# A nanobody against ferrous iron transport protein A

## The starting design

The starting design is a 117-residue nanobody that lies across several strands and adjoining loops of its target, ferrous iron transport protein A from Gammaproteobacteria.

Target sequence: MPAAVSLNQLPKGAWAVVRRLAGGSELASRLAGLGLVVGARLVVLQNAGHGPMLVNVRDTRIALGRGEATKVLVEEAAP

Starting nanobody: EVQLVESGGGLVQTGGSLRLSCTASGSLLDFRNMGWYRQVPGTQYELVAGIINEVEPLYEDSVKGRFTISRDNAKNTLYLQMNSLKPEDTGMYYCAGESRRYNPISWGQGTQVTVSS

Co-folded model of the target and the binder:
Amino acid sequence: MPAAVSLNQLPKGAWAVVRRLAGGSELASRLAGLGLVVGARLVVLQNAGHGPMLVNVRDTRIALGRGEATKVLVEEAAP
Amino acid sequence: EVQLVESGGGLVQTGGSLRLSCTASGSLLDFRNMGWYRQVPGTQYELVAGIINEVEPLYEDSVKGRFTISRDNAKNTLYLQMNSLKPEDTGMYYCAGESRRYNPISWGQGTQVTVSS
Repeated sequence: MPAAVSLNQLPKGAWAVVRRLAGGSELASRLAGLGLVVGARLVVLQNAGHGPMLVNVRDTRIALGRGEATKVLVEEAAP
Repeated sequence: EVQLVESGGGLVQTGGSLRLSCTASGSLLDFRNMGWYRQVPGTQYELVAGIINEVEPLYEDSVKGRFTISRDNAKNTLYLQMNSLKPEDTGMYYCAGESRRYNPISWGQGTQVTVSS
């Protein structure tokens, strides 16, 4: 299986599946309330490489701080 | 599984236009998010244009004002109108979609676009 990478590394337009949340339980609970759970599919809407990034999960746009994004480990979905 | 099939690529001169089509074997209404991606062999795929949540267009900065993404649900087809083409637009163009009903992202086989100087 492809290795998981930190979400903050993915460029605008990348598709990914969440494989692991590396943060504490409080972060995991907050992200779960927004739909960002293990197995969730996302597409990156904006990532400048610094500062916050935007992703789309189901019908929801989620803004993630850089620190939060580094703790979301994903598998990139490519052809 | 729903299949996506691209067409409309070809060889065109700088300044020319092409219209790409991506036809789904099922209903486009099954897809929450769709987009066009391109790749020159040996490089990473890059977004060209997307439609998020069926309605919101998203464009890579270098194509804004030149390319237009649209979808026609009655024809089960996603379009990319490409105007003012440049040699830098050369690449394999793929249609991709996130299905509401299926876990994996669906990708087409690609259509080649070559822009000569």

Every structure and outcome here comes from computation, and no affinity has been measured. Numbering is sequential along each chain and follows no antibody scheme.

The nanobody surrounds target W15 with N33 from CDR1, E98 and I105 from CDR3, and framework residues Y37 and W107. In CDR2, I52 and L58 rest against target L45, and N53 hydrogen-bonds to target N56. The binder's backbone makes hydrogen bonds with target K12 and R41, while its R32 and R100 form salt bridges with target D59.

A script chooses the replacements, all in the binder. Each candidate is built from and compared with the incumbent, the best design so far.

## N53F/I105V

With N53F/I105V, predicted affinity falls sharply, and the complex cannot be modelled reliably. Phenylalanine cannot supply the side-chain hydrogen bond that N53 makes to target N56, and valine offers target W15 less surface than I105. Either loss could contribute. The starting design stays.

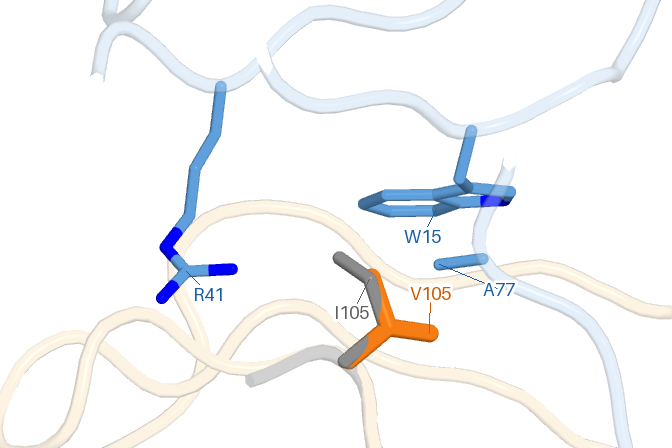
The I105V site beside target W15, R41 and A77, with the old side chain gray, the new one orange and target residues blue. Only one of the repeated predictions is pictured each time, with dashes for its possible hydrogen bonds; some don't hold up in repeat predictions, and the text doesn't count them.

## R32Y/L58Y/Y59D/E98W

Combining R32Y/L58Y/Y59D/E98W brings a steep fall in predicted affinity. In the incumbent, R32 pairs with target D59, L58 and Y59 meet target K12, and E98 lies against target W15. The candidate gives up that salt bridge and adds several bulky rings, but without a dependable pose the cause remains open. It is discarded.

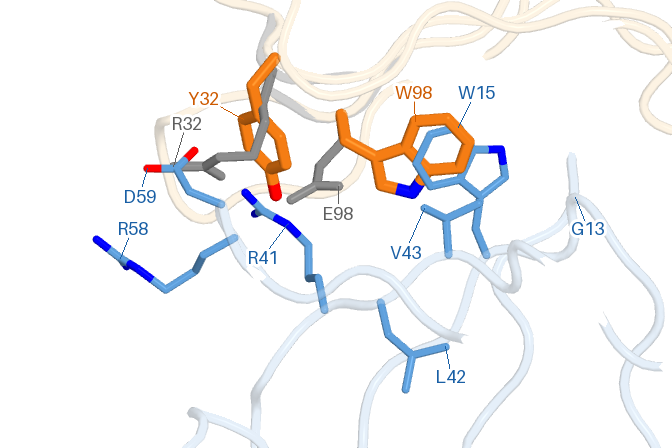
R32Y and E98W laid onto the earlier pose, near target W15, R41, R58 and D59.

## I52F/N103D

Predicted affinity rises with I52F/N103D. Where I52 touches target L45 and N56, F52 spans target W15, V43 and L45, a hydrophobic patch that plausibly suits a broad ring. Neighbouring N53 gains packing against target D59 and a hydrogen bond to its backbone.

In CDR3, D103 keeps the backbone hydrogen bond to target R41 and places a negative charge near that arginine. Both replacements may help, and both enter the new incumbent.

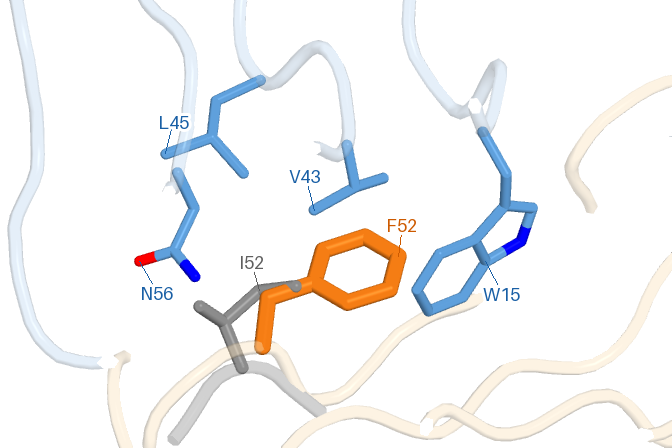
I52F among target W15, V43, L45 and N56.

## L58F/R100W

The pair L58F/R100W makes predicted affinity fall a long way. In the incumbent, L58 rests on target L45, while R100 in CDR3 no longer has a lasting target contact. The candidate has no trustworthy pose, and these contacts do not explain so large a loss. The incumbent stands.

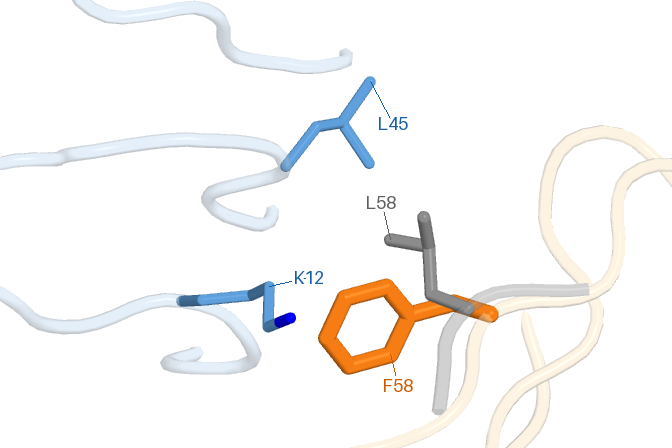
L58F laid onto the earlier pose, beside target K12 and L45.

## Y59G/R100W

For Y59G/R100W, predicted affinity falls. Binder Y59 holds target K12 through its backbone, which glycine could also do, and R100 has no steady partner to lose. The candidate's placement is uncertain, so the contacts offer no clear reason. The pair is set aside.

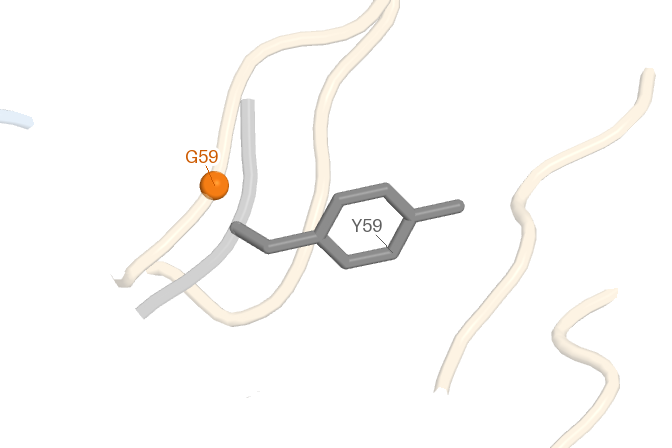
The Y59G site, with no target residue near enough to be drawn.

## N33E/N53D

Introducing N33E/N53D causes a large fall in predicted affinity, and no convincing pose emerges. The incumbent's N33 sits against target W15, while N53 bonds to target N56 and the backbone of target D59. Aspartate at 53 lacks the amide's hydrogen-bond donor and may be repelled by that target aspartate. Glutamate at 33 may also be too long. Neither is kept.

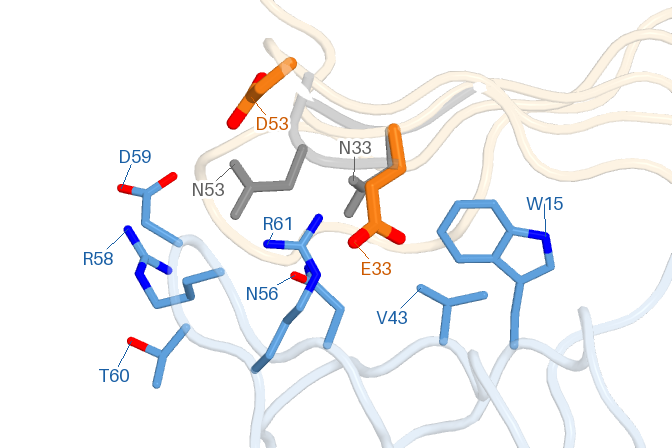
N53D and N33E laid onto the earlier pose, near target W15, N56, D59 and R61.

## N53H/D103Q

After N53H/D103Q, predicted affinity is about the same. H53 preserves the packing and backbone hydrogen bond at target D59, though it loses the bond to target N56. Q103 still reaches target R41 through its backbone. Both positions appear to tolerate a polar substitute that maintains most existing contacts, but the incumbent remains.

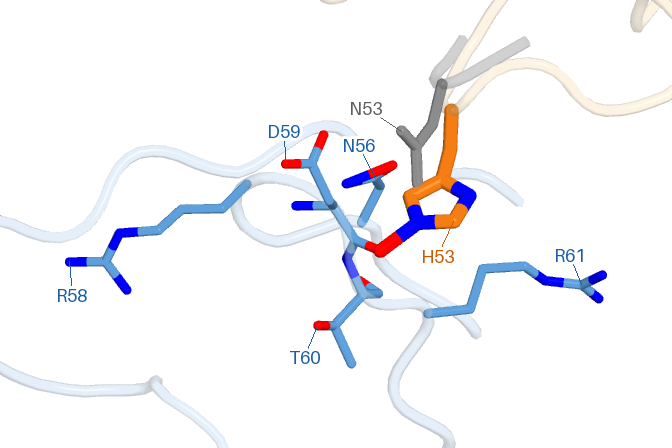
N53H beside target N56, R58, D59, T60 and R61.

## G97E/I105M

With G97E/I105M in CDR3, predicted affinity falls heavily. G97 only grazes target W15 in the incumbent, whereas I105 packs against it. Glutamate may crowd a site that previously held no side chain, and flexible methionine may fit less well than branched isoleucine. No reliable pose is available to test either idea, and the candidate is dropped.

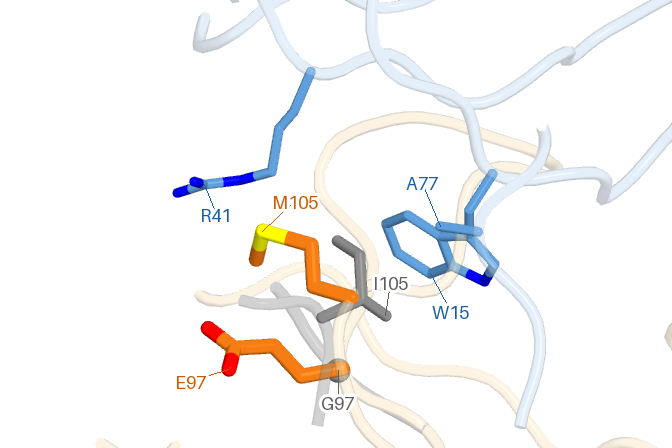
I105M and G97E laid onto the earlier pose, near target W15, R41 and A77.

## E98S/I105F

The candidate E98S/I105F shows a steep fall in predicted affinity and cannot be placed with confidence. In the incumbent, both positions touch target W15, and E98 also forms a salt bridge with target R41. Serine gives up that charge pairing, while phenylalanine may be too large for the space at 105. The incumbent is retained.

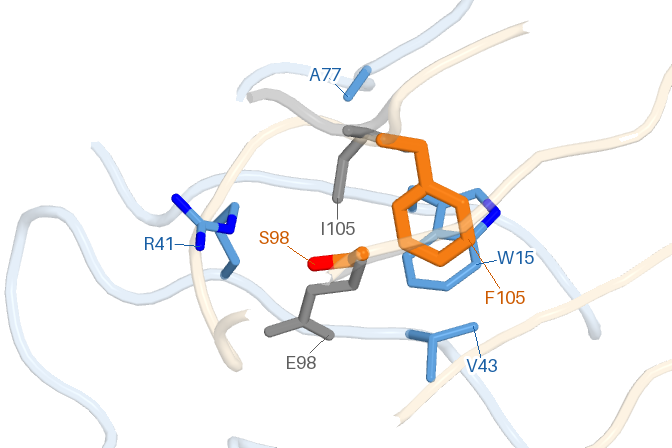
I105F and E98S laid onto the earlier pose, near target W15, R41, V43 and A77.

## N53R/L58N

When CDR2 receives N53R/L58N, predicted affinity falls sharply and the binding geometry is unresolved. Arginine may be too long to reproduce the hydrogen bonds of N53 with target N56 and D59, and it brings positive charge near target R61. Asparagine at 58 is a less hydrophobic partner for target L45. The effects cannot be separated, and neither replacement goes forward.

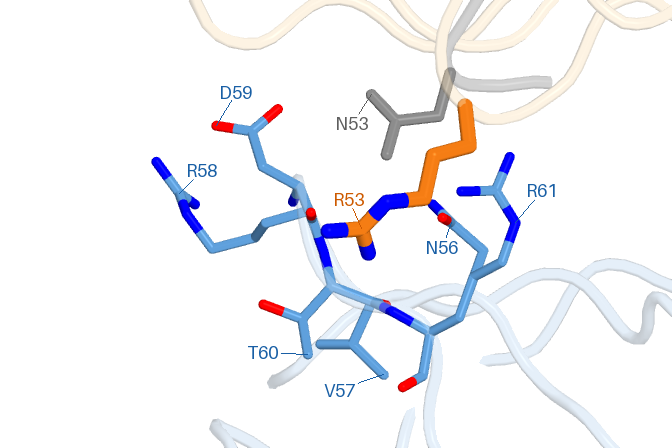
N53R laid onto the earlier pose, along target residues N56 to R61.

## R100W/P104V

The CDR3 pair R100W/P104V makes predicted affinity rise, and this candidate becomes the incumbent. Position 100 has no lasting target contact before or after, and V104 only brushes target R41, which P104 does not steadily reach. Farther along, binder W107 gains a hydrogen bond to the backbone of target A77.

Removing proline may let the loop settle differently. Since R100W also appears in two rejected candidates, its effect may be small or depend on the accompanying replacements.

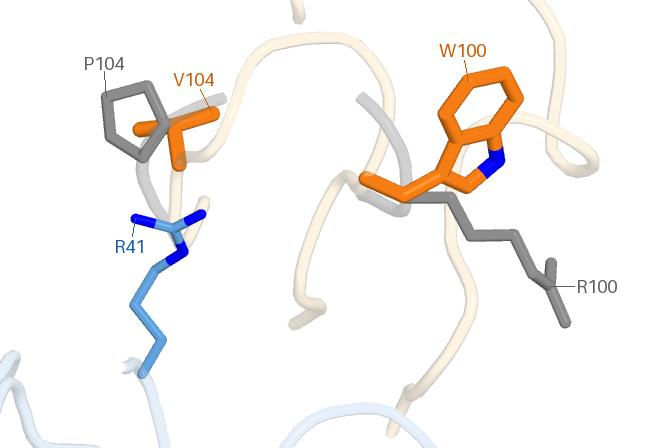
P104V and R100W shown with target R41.

## R32V/I105V

Predicted affinity falls with R32V/I105V. V32 removes a close approach of like charges at target R58 but also gives up the packing there, while binder W100 gains contact with that arginine. V105 still touches target W15 and R41 but no longer reaches target A77.

Nearby, binder Y37 loses its packing on target W15, and binder W107 loses its bond to target A77 and its contact with target A78. The shorter side chain at 105 may loosen this cluster, although R32V could contribute. The incumbent keeps R32 and I105.

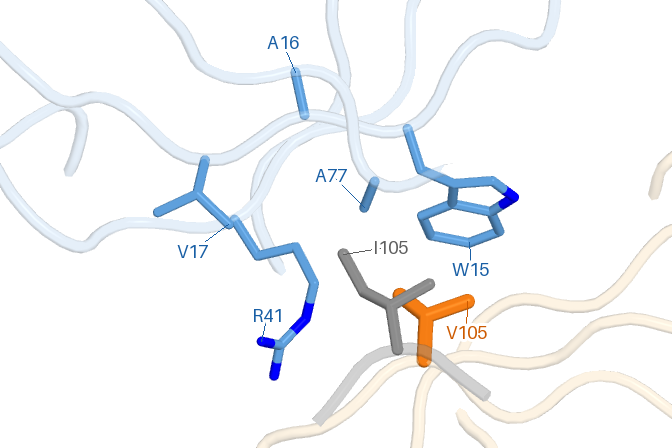
I105V beside target W15, A16, V17, R41 and A77.

## P57I/Y59G

With P57I/Y59G in CDR2, predicted affinity rises. I57 lies against target K12, whereas P57 has no steady contact. G59 preserves the backbone hydrogen bond to that lysine, and binder L58 trades its packing on target K12 and L45 for a backbone bond to the same lysine.

Losing a proline and gaining a glycine may free the segment to present its backbone more favorably. Both replacements are carried forward, so the earlier result with Y59G/R100W does not mean that position 59 needs tyrosine.

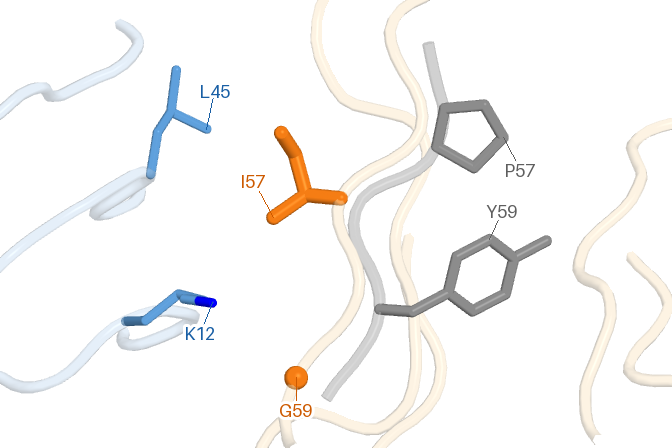
Y59G and P57I near target K12 and L45, with the old binder laid onto the new pose.

## V55W/E98W/S99Y/V104W

The set V55W/E98W/S99Y/V104W produces a large fall in predicted affinity and no credible pose. In the incumbent, V55 only skims target R61, as S99 and V104 do target R41. E98 packs against target W15 and pairs with target R41. Losing this salt bridge while crowding CDR3 with rings is a plausible cause. The set is rejected.

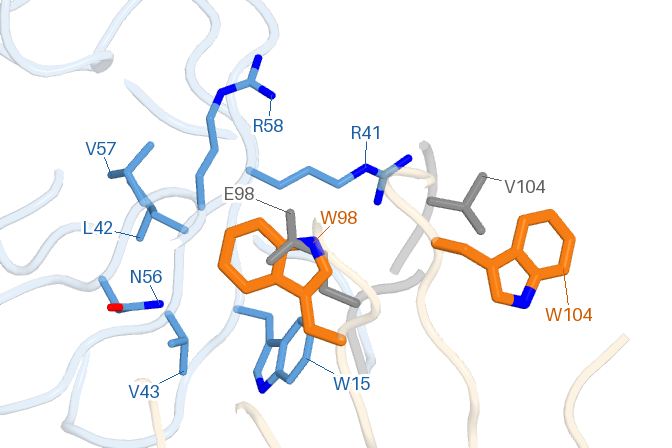
E98W and V104W near target W15, R41, V43 and R58.

## L29S/N33D/L58F/E98D

For L29S/N33D/L58F/E98D, predicted affinity rises. D33 stays against target W15 and adds a hydrogen bond to target N56. D98 retains the contact with target W15 and the salt bridge to target R41, and now packs against that arginine too. Binder N53 gains a hydrogen bond and packing at target N56, and binder I57 reaches target L45.

S29 in CDR1, like the leucine before it, has no steady target contact, and F58 keeps the backbone bond to target K12. The contacts thus point toward the short acidic side chains, although no replacement is isolated. L58F, rejected earlier alongside R100W, may be tolerated now that this position binds through its backbone. All four join the incumbent.

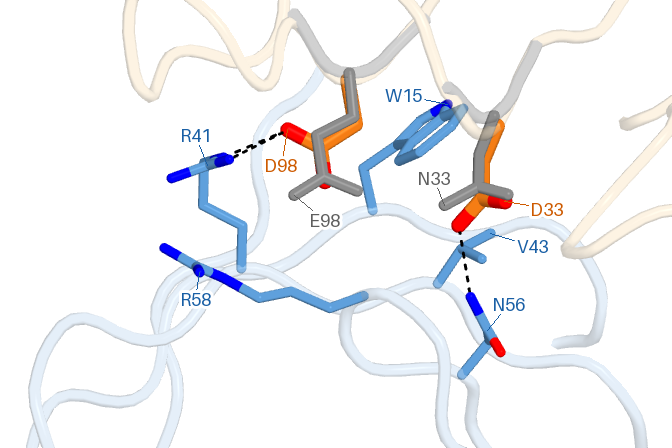
N33D and E98D among target W15, R41, V43, N56 and R58.

## A96F/I105E

Following A96F/I105E in CDR3, predicted affinity falls steeply, and the model gives no dependable placement. The incumbent's A96 touches target W15, and I105 lies against target W15, R41 and A77. Phenylalanine probably overfills the alanine's space, and glutamate may pay for burying a charge despite the nearby arginine. Neither is adopted.

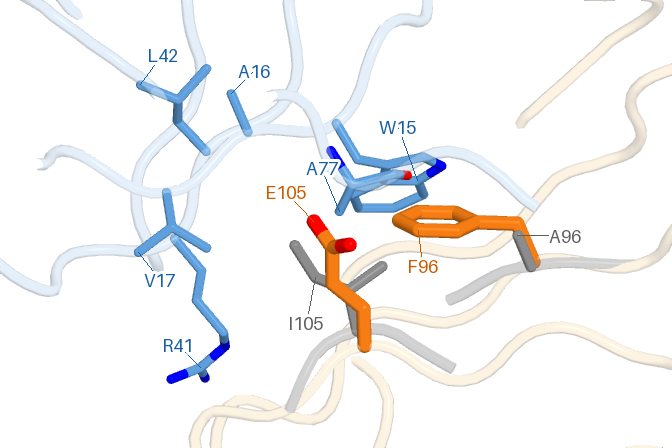
I105E and A96F laid onto the earlier pose, near target W15, V17, R41 and A77.

## V55W/V104L

The pair V55W/V104L leaves predicted affinity essentially unchanged. In CDR2, W55 packs against target L45, L54 and R61, where valine merely grazes the arginine. L104 touches target R41 as lightly as V104 does. The added contact brings no evident net benefit, and the incumbent stays.

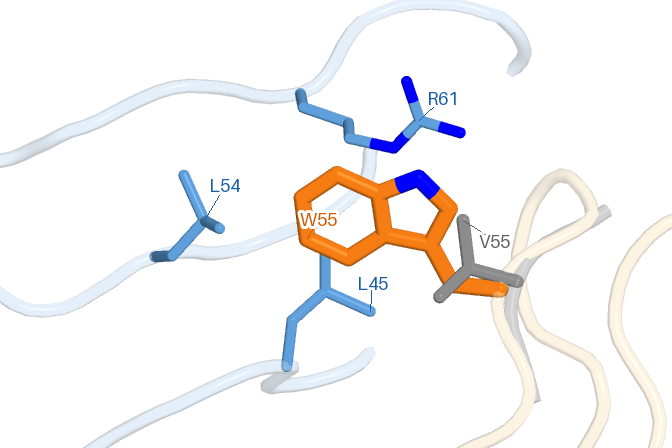
V55W beside target L45, L54 and R61.

## The resulting design

The best design overall carries L29S/N33D/I52F/P57I/L58F/Y59G/E98D/R100W/N103D/P104V. Its predicted affinity is far above that of the start, and its interface is modelled with confidence.

Final nanobody: EVQLVESGGGLVQTGGSLRLSCTASGSLSDFRDMGWYRQVPGTQYELVAGIFNEVEIFGEDSVKGRFTISRDNAKNTLYLQMNSLKPEDTGMYYCAGDSWRYDVISWGQGTQVTVSS

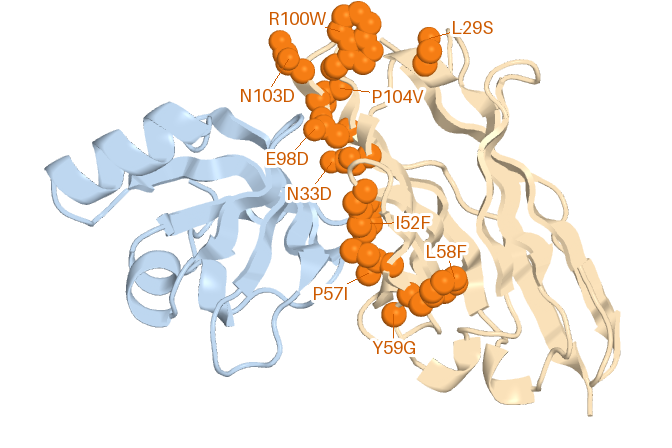
The whole final complex, with the target pale blue, the binder pale orange and side chains that differ from the start as orange spheres.

## What this target wants from a binder

The predictions favor a close-fitting enclosure for target W15: aromatic side chains at binder Y37, F52 and W107, small A96, and branched, hydrophobic I105. Every candidate that replaces I105 falls in predicted affinity, though each carries another replacement too. The framework extends the interface, with binder Y45 and W107 covering target A78 and P79.

Around this core, the predictions favor compact acidic or polar side chains. Binder D98 and D103 form salt bridges with target R41, while binder D33 and N53 hydrogen-bond to target N56. Binder R32 pairs with target D59. Target K12 is held by hydrophobic binder L47 and I57 and by the backbone at positions 58 and 59.

The predictions disfavor combinations that add bulk at binder positions 96 to 98, remove the acid at 98, or put phenylalanine, aspartate or arginine at 53. Because replacements are tested in groups, these preferences are inferences, and context matters: L58F, Y59G and R100W each appear in both a rejected candidate and the best design.